Q: What surface does this nanobody cover on its target, methylated-DNA--[protein]-cysteine S-methyltransferase from Eubacteriales?

The target is: MSFSDKKTASFADFQPAPLVWTFTTPNGWVGAARSEVGLMALTLPQPSLEECNCNLTWLGINNEFPVVPPEPGHVLYGLDQALNRYFSGEMVKLDFPVDWSVFTPFQQRVLQVVQGIRYGVLLSYGQVAALAGYPRAARAVGGALGANRILLVIPCHRVIRGDGTLGGFGCGLAWKESLLTIEGLHPGSNGRYTFA

The starting nanobody is: EVQLLESGGGEVQPGGSLRLSCAASGFTVSIAIMSWYRQAPGKQREWVSTIRARGLTNYAESVKGRFTISRDNAKNTLYLQMSSLRAEDTAVYYCARLVFRLTPSGVFGPIRVWGQGTLVTVKP

Backbone model:
């Protein structure tokens, strides 16, 4: 059980209710959810709108929530354009506000460290654990990364094992490897990534 | 349908140069993430170089300073200019594009579309 193993607080308990929207990229449909504070969920590209909506439900977003794209001037306006640029391999800061209330305090500490990992940079689970103030908790860090429902903006794909192997990824290792490829990161001939 | 056709391989003396081409159809090279890989006899396929949006490029440490990846948008073609070639550069070179499709198992995700390869032999 990756990120649905433990039921978190239902998004139906939030007031006001989350707002949902979807958009296309060259790589497929992306779904997002927001509050007045920021992003609550962001999917990887999906092959259809139907699959995108299923993926949002998997992230805990009720399909009964209002479908309201951000209007011009909103801080999340242009997320679709930024993701289109990202998936073409352009160096893009996905610098969008996050609603941290969707995470436990431990998850927030870990994921805020992860949010700070710059484009094209890798950290190990142990390095993230140390930066979060829990230097012996690399396994628990993996659990917190598995709870990330705001993909790409919180770049959990940039966290790998200390030996240079990928470790885990909730959406599968093919996705993790491909996101690293998009960012210009590739393993050497021994199949291992290197830390800068 | 995405198709990739490599050419330009051949035999070359140490220190020589070759330019590999990868003619692409079914997509626009200028907006794609394109890579070169190589596979030496008895070895696993290894990454050589990638070109991304806005001309961003990346190189394996073993080829930095000797190889240059580029593309010609008008011809929809990817290139690998190889210079200062060494015996260890002998390999079949493959061009690849990262695409997002349903896998045969029904899972949507990234896959690489490969060309058939072109052989580069650097003589002793």
């Amino acid at each position: 059980m990756s990120f649905s193993d433990k039921k978190t607080a239902s998004f139906a308990d939030f007031q006001p209710a989350p707002l949902v929207w979807t958009f296309t990229t060259p790589n497929g449909w992306v779904g997002a959810a927001r509050s007045e504070v920021g992003l609550m969920a962001l999917t990887l590209p999906q092959p259809s709108l139907e699959e995108c909506n299923c993926n949002l439900t998997w992230l805990g977003i009720n399909n009964e929530f209002p479908v309201v794209p951000p209007e011009p001037g909103h801080v999340l306006y242009g997320l679709d354009q930024a993701l289109n640029r990202y998936f073409s391999g352009e160096m893009v800061k996905l610098d969008f506000p996050v609603d941290w209330s969707v995470f436990t305090p431990f998850q927030q500490r870990v994921l805020q460290v992860v949010q700070g990992i710059r484009y094209g940079v890798l950290l190990s689970y142990g390095q993230v654990a140390a930066l979060a103030g829990y230097p012996r908790a690399a396994r628990a860090v993996g659990g917190a990364l598995g709870a990330n429902r705001i993909l790409l903006v919180i770049p959990c794909h940039r966290v790998i094992r200390g030996d240079g192997t990928l470790g885990g990824f909730g959406c599968g290792l093919a996705w993790k490897e491909s996101l690293l490829t998009i960012e210009g990161l590739h393993p050497g001939s021994n199949g291992r990534y290197t830390f800068a | 349908e995405v198709q990739l056709l490599e050419s330009g391989g051949g035999e070359v003396q140490p220190g020589g140069s070759l330019r590999l081409s990868c003619a692409a159809s079914g997509f626009t090279v200028s907006i794609a993430i394109m890579s070169w890989y190589r596979q030496a006899p008895g070895k696993q396929r290894e990454w050589v170089s990638t070109i991304r949006a806005r001309g961003l490029t990346n190189y394996a440490e073993s080829v930095k300073g000797r190889f240059t990846i580029s593309r010609d948008n008008a011809k929809n073609t990817l290139y690998l200019q190889m210079s200062s070639l060494r015996a260890e550069d002998t390999a079949v070179y493959y061009c690849a594009r990262l695409v997002f499709r349903l896998t045969p198992s029904g899972v949507f995700g990234p896959i690489r579309v490969w060309g058939q390869g072109t052989l580069v032999t650097v003589k002793p």

A: It covers helices around target Ser88 and Trp175, plus neighbouring loops. Numbering is sequential along each chain, not by an antibody scheme. All structures and binding changes here are computed predictions, not observations.

Q: Does the nanobody hold on more tightly with tyrosine in place of its Ala53 and phenylalanine in place of Leu98?

A: Seemingly not; its predicted grip loosens greatly, with no reliable pose. Ala53 in CDR2 sits against target Ser88, Gly89 and Glu90, and Leu98 in CDR3 against target Ser178. Either ring may be too bulky.

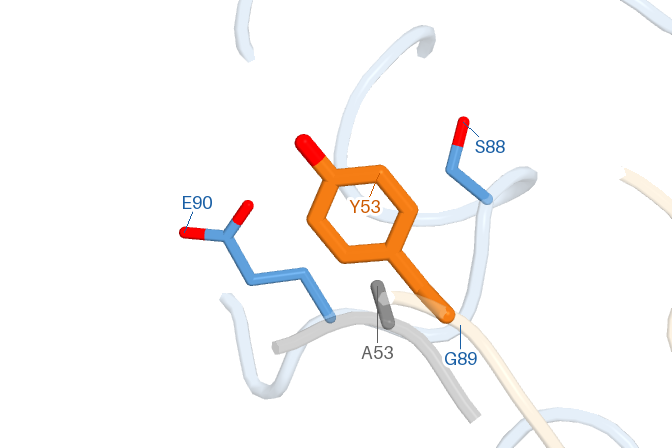
Tyrosine in place of Ala53 beside target Ser88, Gly89 and Glu90, with the old side chain gray, the new orange and the target's residues blue. Each close-up shows one of several predicted models, with close polar atoms joined by dashes; the text counts only contacts that most of the models share.

Q: What affinity change is expected from asparagine in place of Ile33, histidine in place of Arg52, arginine in place of Leu56 and valine in place of Phe108?

A: A large decrease, without a convincing complex. Arg52 in CDR2 hydrogen-bonds to target Tyr119 and the backbone of target Gly89, Ile182 and Glu183. Histidine probably cannot span that network, though the other mutations may contribute.

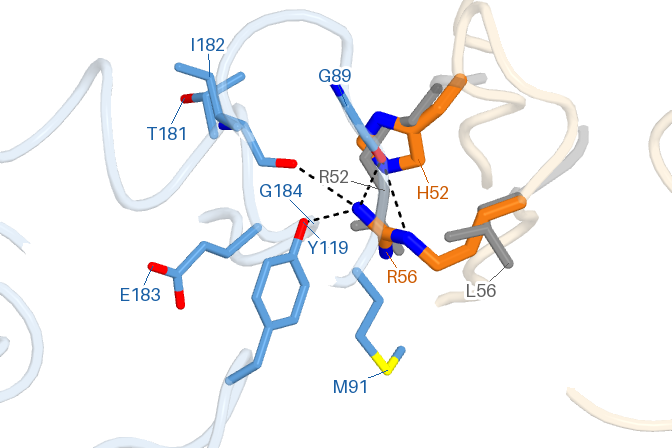
Histidine in place of Arg52 and arginine in place of Leu56, near target Gly89, Met91 and Tyr119.

Q: What is the expected outcome of leucine in place of Ile31, tryptophan in place of Phe108 and serine in place of Arg112?

A: Probably much diminished binding, with no dependable pose. In CDR3, Arg112 forms a salt bridge with target Glu177, which serine cannot replace. Phe108 rests on target Pro45, Gln46, Pro47 and Trp175, where tryptophan may not fit.

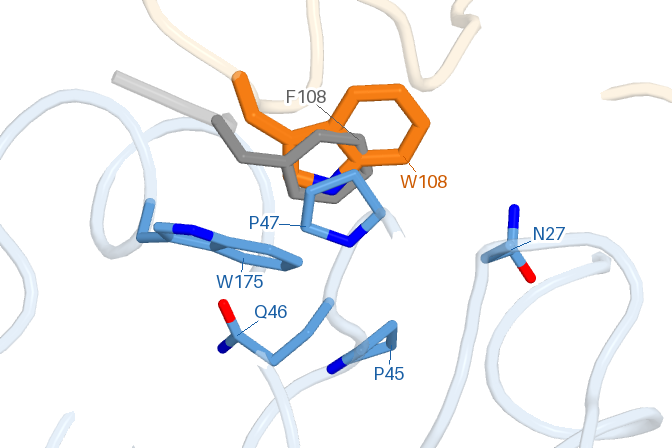
Tryptophan in place of Phe108, near target Pro45, Gln46, Pro47 and Trp175.

Q: Do aspartate in place of Arg52 and asparagine in place of Phe108 tighten the hold?

A: Seemingly not; the modelled grip loosens sharply, and placement is uncertain. Aspartate cannot donate arginine's hydrogen bonds, and asparagine lacks the aromatic packing surface. Either loss could be responsible.

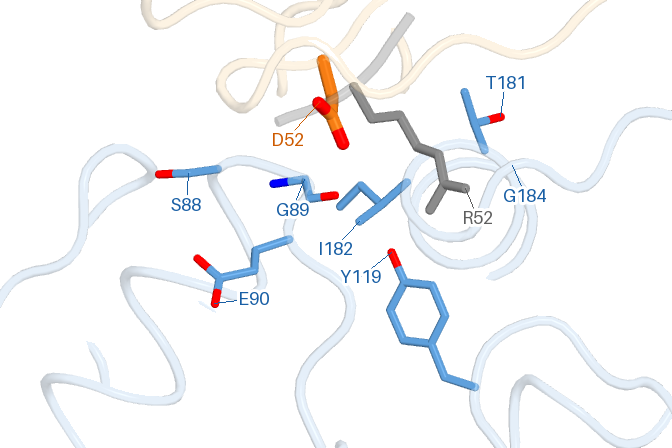
Aspartate in place of Arg52, near target Gly89, Tyr119 and Ile182.

Q: How should affinity change with tyrosine in place of Arg52, asparagine in place of Leu56, threonine in place of Leu102 and valine in place of Phe108?

A: A large decrease is predicted, with no settled pose. Binder Leu56 and Leu102 have little or no target contact beforehand, so losing the arginine and phenylalanine is the likelier cause.

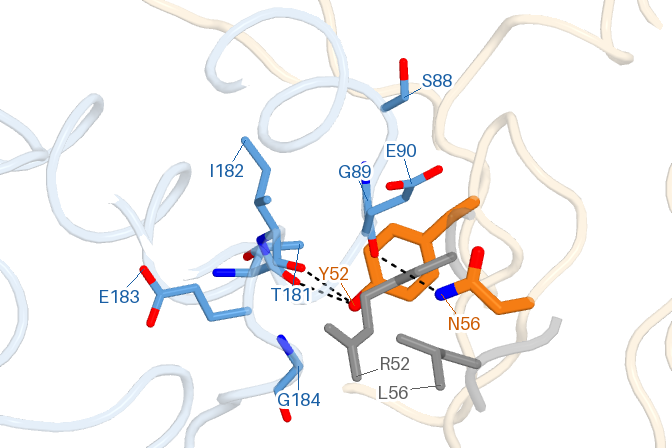
Tyrosine in place of Arg52 and asparagine in place of Leu56, near target Gly89, Ile182 and Glu183.

Q: What is expected from leucine in place of Ile33, methionine in place of Thr50, glycine in place of Leu56 and isoleucine in place of Leu102?

A: Probably diminished binding. The pose shifts: Leu33 in CDR1 lacks isoleucine's contacts with target Ser88 and Ile182, Met50 lacks threonine's hydrogen bond to target His186, and Ala53 loses its backbone bond to target Ser88. New Ile102 contacts with target Gln46 and Pro47 apparently cannot compensate.

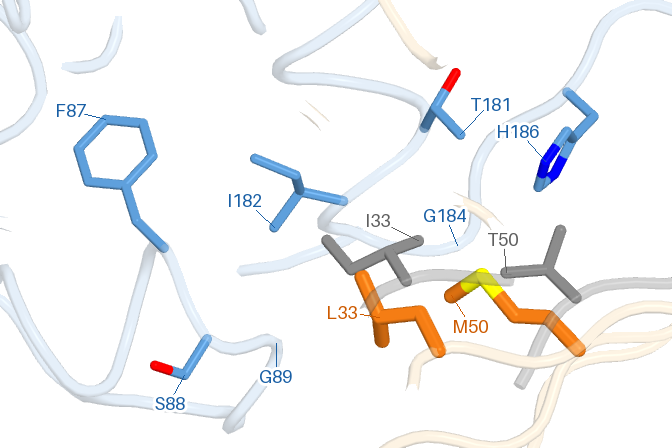
Leucine in place of Ile33 and methionine in place of Thr50, near target Ser88, Ile182 and His186.

Q: Is the hold tighter with valine in place of Ile33 and tyrosine in place of Phe108?

A: Seemingly yes, by prediction, and this replaces the starting design as the running best. Val33 still touches target Ser88 and Ile182. Tyr108 keeps a ring against target Pro45 through Pro47 and adds hydrogen bonds to the target's Asn27 backbone and Trp175. Its hydroxyl plausibly suits that loop's exposed backbone, although valine may also help.

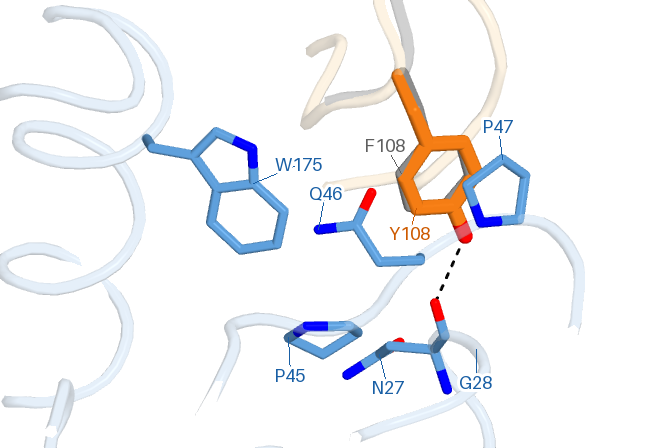
Tyrosine in place of Phe108, near target Asn27, Pro45, Pro47 and Trp175.

Q: What is the expected affinity change for isoleucine in place of Val33, aspartate in place of Thr103, phenylalanine in place of Tyr108 and tyrosine in place of Arg112?

A: A decrease. The hydrogen bonds at binder position 108 disappear, and Tyr112 merely grazes target Thr181, without arginine's salt bridge. Asp103 makes no lasting contact, so those lost polar links are the likelier explanation.

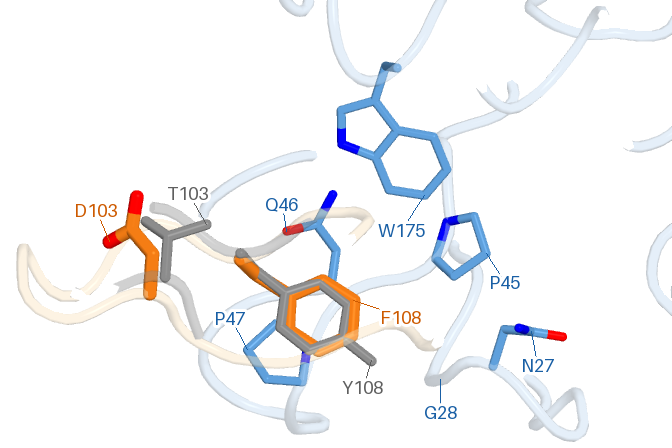
Phenylalanine in place of Tyr108 and aspartate in place of Thr103, with target Asn27, Pro47 and Trp175.

Q: What outcome is expected from glycine in place of Ala53, tyrosine in place of Leu102 and lysine in place of Val107?

A: Probably improved binding, and all three join the running best. Where leucine only brushes target Pro47, Tyr102 in CDR3 lies against it and hydrogen-bonds to target Glu51, which may explain the gain. Gly53 sheds alanine's packing but keeps the backbone bond to target Ser88. Lys107 has no steady partner.

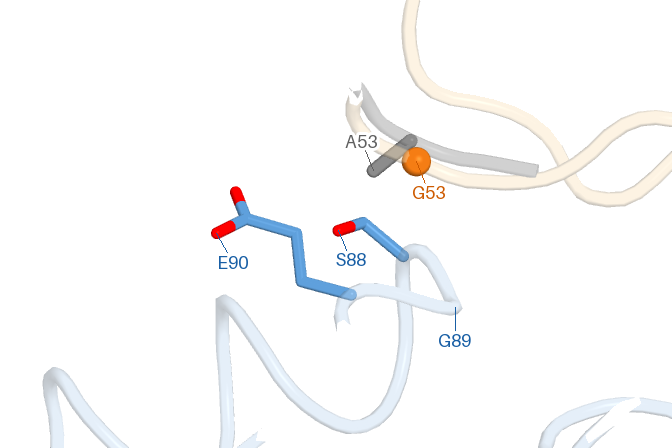
Glycine in place of Ala53, beside target Ser88, Gly89 and Glu90.

Q: Does the grip tighten with glycine in place of Arg54, aspartate in place of Asn58, glycine in place of Arg101 and aspartate in place of Thr103?

A: Seemingly yes, by a large predicted margin, and all four join the running best. Contacts hardly explain it: Gly54 largely gives up arginine's contact with target Glu90, Asp58 meets target Gly184 as asparagine does, Gly101 skims target Asn27, and Asp103 remains unengaged. Every mutation lowers the binder's net charge, which might matter.

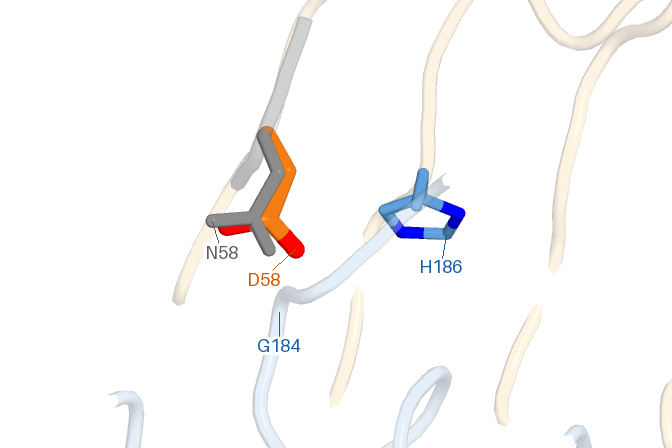
Aspartate in place of Asn58, near target Gly184 and His186.

Q: What affinity change is expected with tyrosine in place of Thr50, histidine in place of Gly53, tyrosine in place of Phe100 and leucine in place of Tyr102?

A: A large decrease, with no trustworthy pose. Phe100 in CDR3 occupies a largely hydrophobic patch including target Phe87, Trp175 and Ile182, where burying a hydroxyl could be costly. Larger side chains at binder positions 50 and 53 may also crowd CDR2.

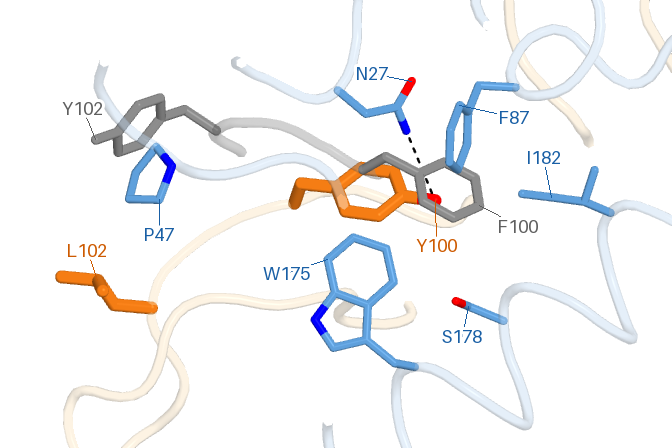
Tyrosine in place of Phe100 and leucine in place of Tyr102, near target Pro47, Phe87 and Trp175.

Q: What is the expected outcome of alanine in place of Gly53 and phenylalanine in place of Tyr108?

A: Probably diminished binding. In the running best, Tyr108 hydrogen-bonds to the backbone of target Asn27, Pro45 and Gln46, whereas phenylalanine only leans on target Gln46 and Pro47. Ala53 keeps its backbone bond and adds packing, so the missing hydroxyl seems the likelier cause.

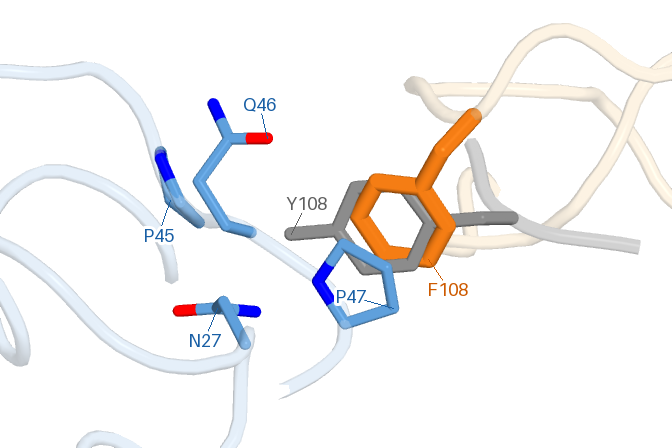
Phenylalanine in place of Tyr108, near target Asn27, Pro45, Gln46 and Pro47, with the old binder laid onto the new pose.

Q: Do arginine in place of Gly54 and leucine in place of Arg112 give a tighter hold?

A: Seemingly not; the predicted grip loosens greatly. Leu112 loses both the salt bridge to target Glu177 and the hydrogen bond to target Thr181. Arg54 pairs with target Glu90 but also approaches target Arg85, whose like charge may offset that benefit.

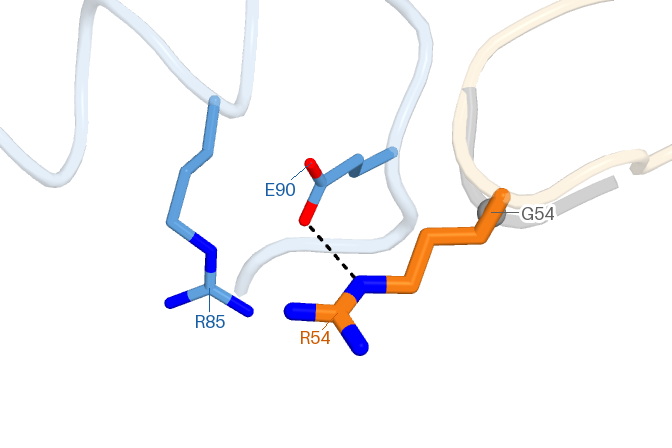
Arginine in place of Gly54, near target Arg85 and Glu90.

Q: How should affinity respond to histidine in place of Arg52, leucine in place of Gly109 and tyrosine in place of Pro110?

A: A large decrease is expected, and no clear pose emerges. Besides removing arginine's hydrogen bonds, this round adds bulk in CDR3 where Pro110 nestles against target Ala174, Trp175 and Ser178. Replacing glycine and proline could also reshape the loop.

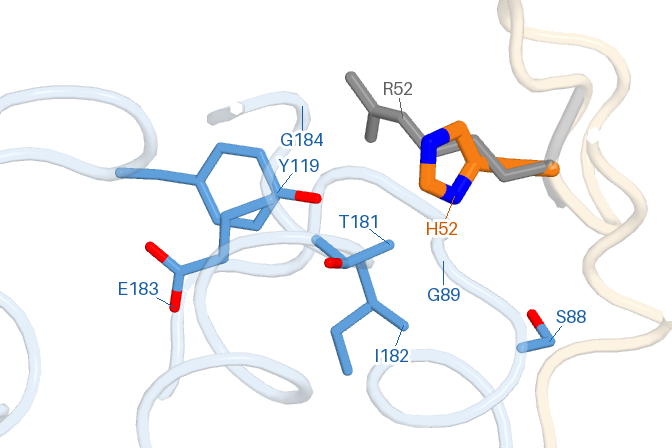
Histidine in place of Arg52, near target Gly89, Tyr119 and Ile182, with the variant laid onto the earlier design's pose.

Q: What is expected from arginine in place of Leu56, leucine in place of Tyr102 and leucine in place of Arg112?

A: Probably much diminished binding. Arg56 preserves CDR2's contact with target Met91, but neither new leucine engages the target steadily. The likely cost is losing Tyr102's hydrogen bond, now to the target's Pro47 backbone, and Arg112's links to target Glu177 and Thr181.

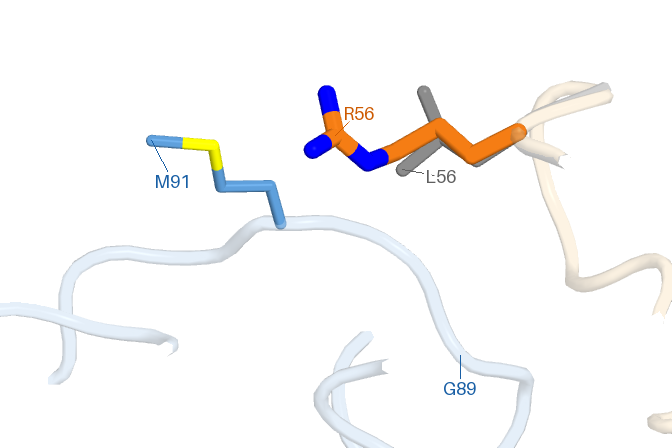
Arginine in place of Leu56, near target Gly89 and Met91.

Q: Which design comes out best overall?

A: The running best from round ten, predicted to bind far better than the start. It carries Val33, Gly53, Gly54, Asp58, Gly101, Tyr102, Asp103, Lys107 and Tyr108.

Its sequence is: EVQLLESGGGEVQPGGSLRLSCAASGFTVSIAVMSWYRQAPGKQREWVSTIRGGGLTDYAESVKGRFTISRDNAKNTLYLQMSSLRAEDTAVYYCARLVFGYDPSGKYGPIRVWGQGTLVTVKP

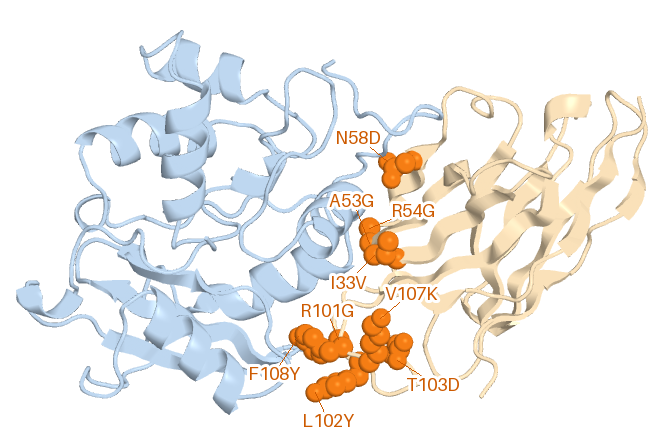
The whole final complex, with the target pale blue, the binder pale orange and side chains that differ from the start as orange spheres.

Q: What does this target want from a binder?

A: The predictions favor hydrogen-bond donors around a hydrophobic centre. On the binder, that means Arg52 reaching the target's backbone and Tyr119, Arg112 pairing with target Glu177, and Tyr102 and Tyr108 bonding to the loop around target Pro47. Binder Val33, Leu98, Phe100 and Pro110 supply nonpolar packing, while a small residue at 53 lies against target Ser88. Lower net charge may help too.

They disfavor variants that replace Arg52 or Arg112, strip the ring or hydroxyl from Tyr108, or add bulk at binder positions 50, 53, 98, 100 or 110. Since every round combines mutations, each single-position preference remains an inference.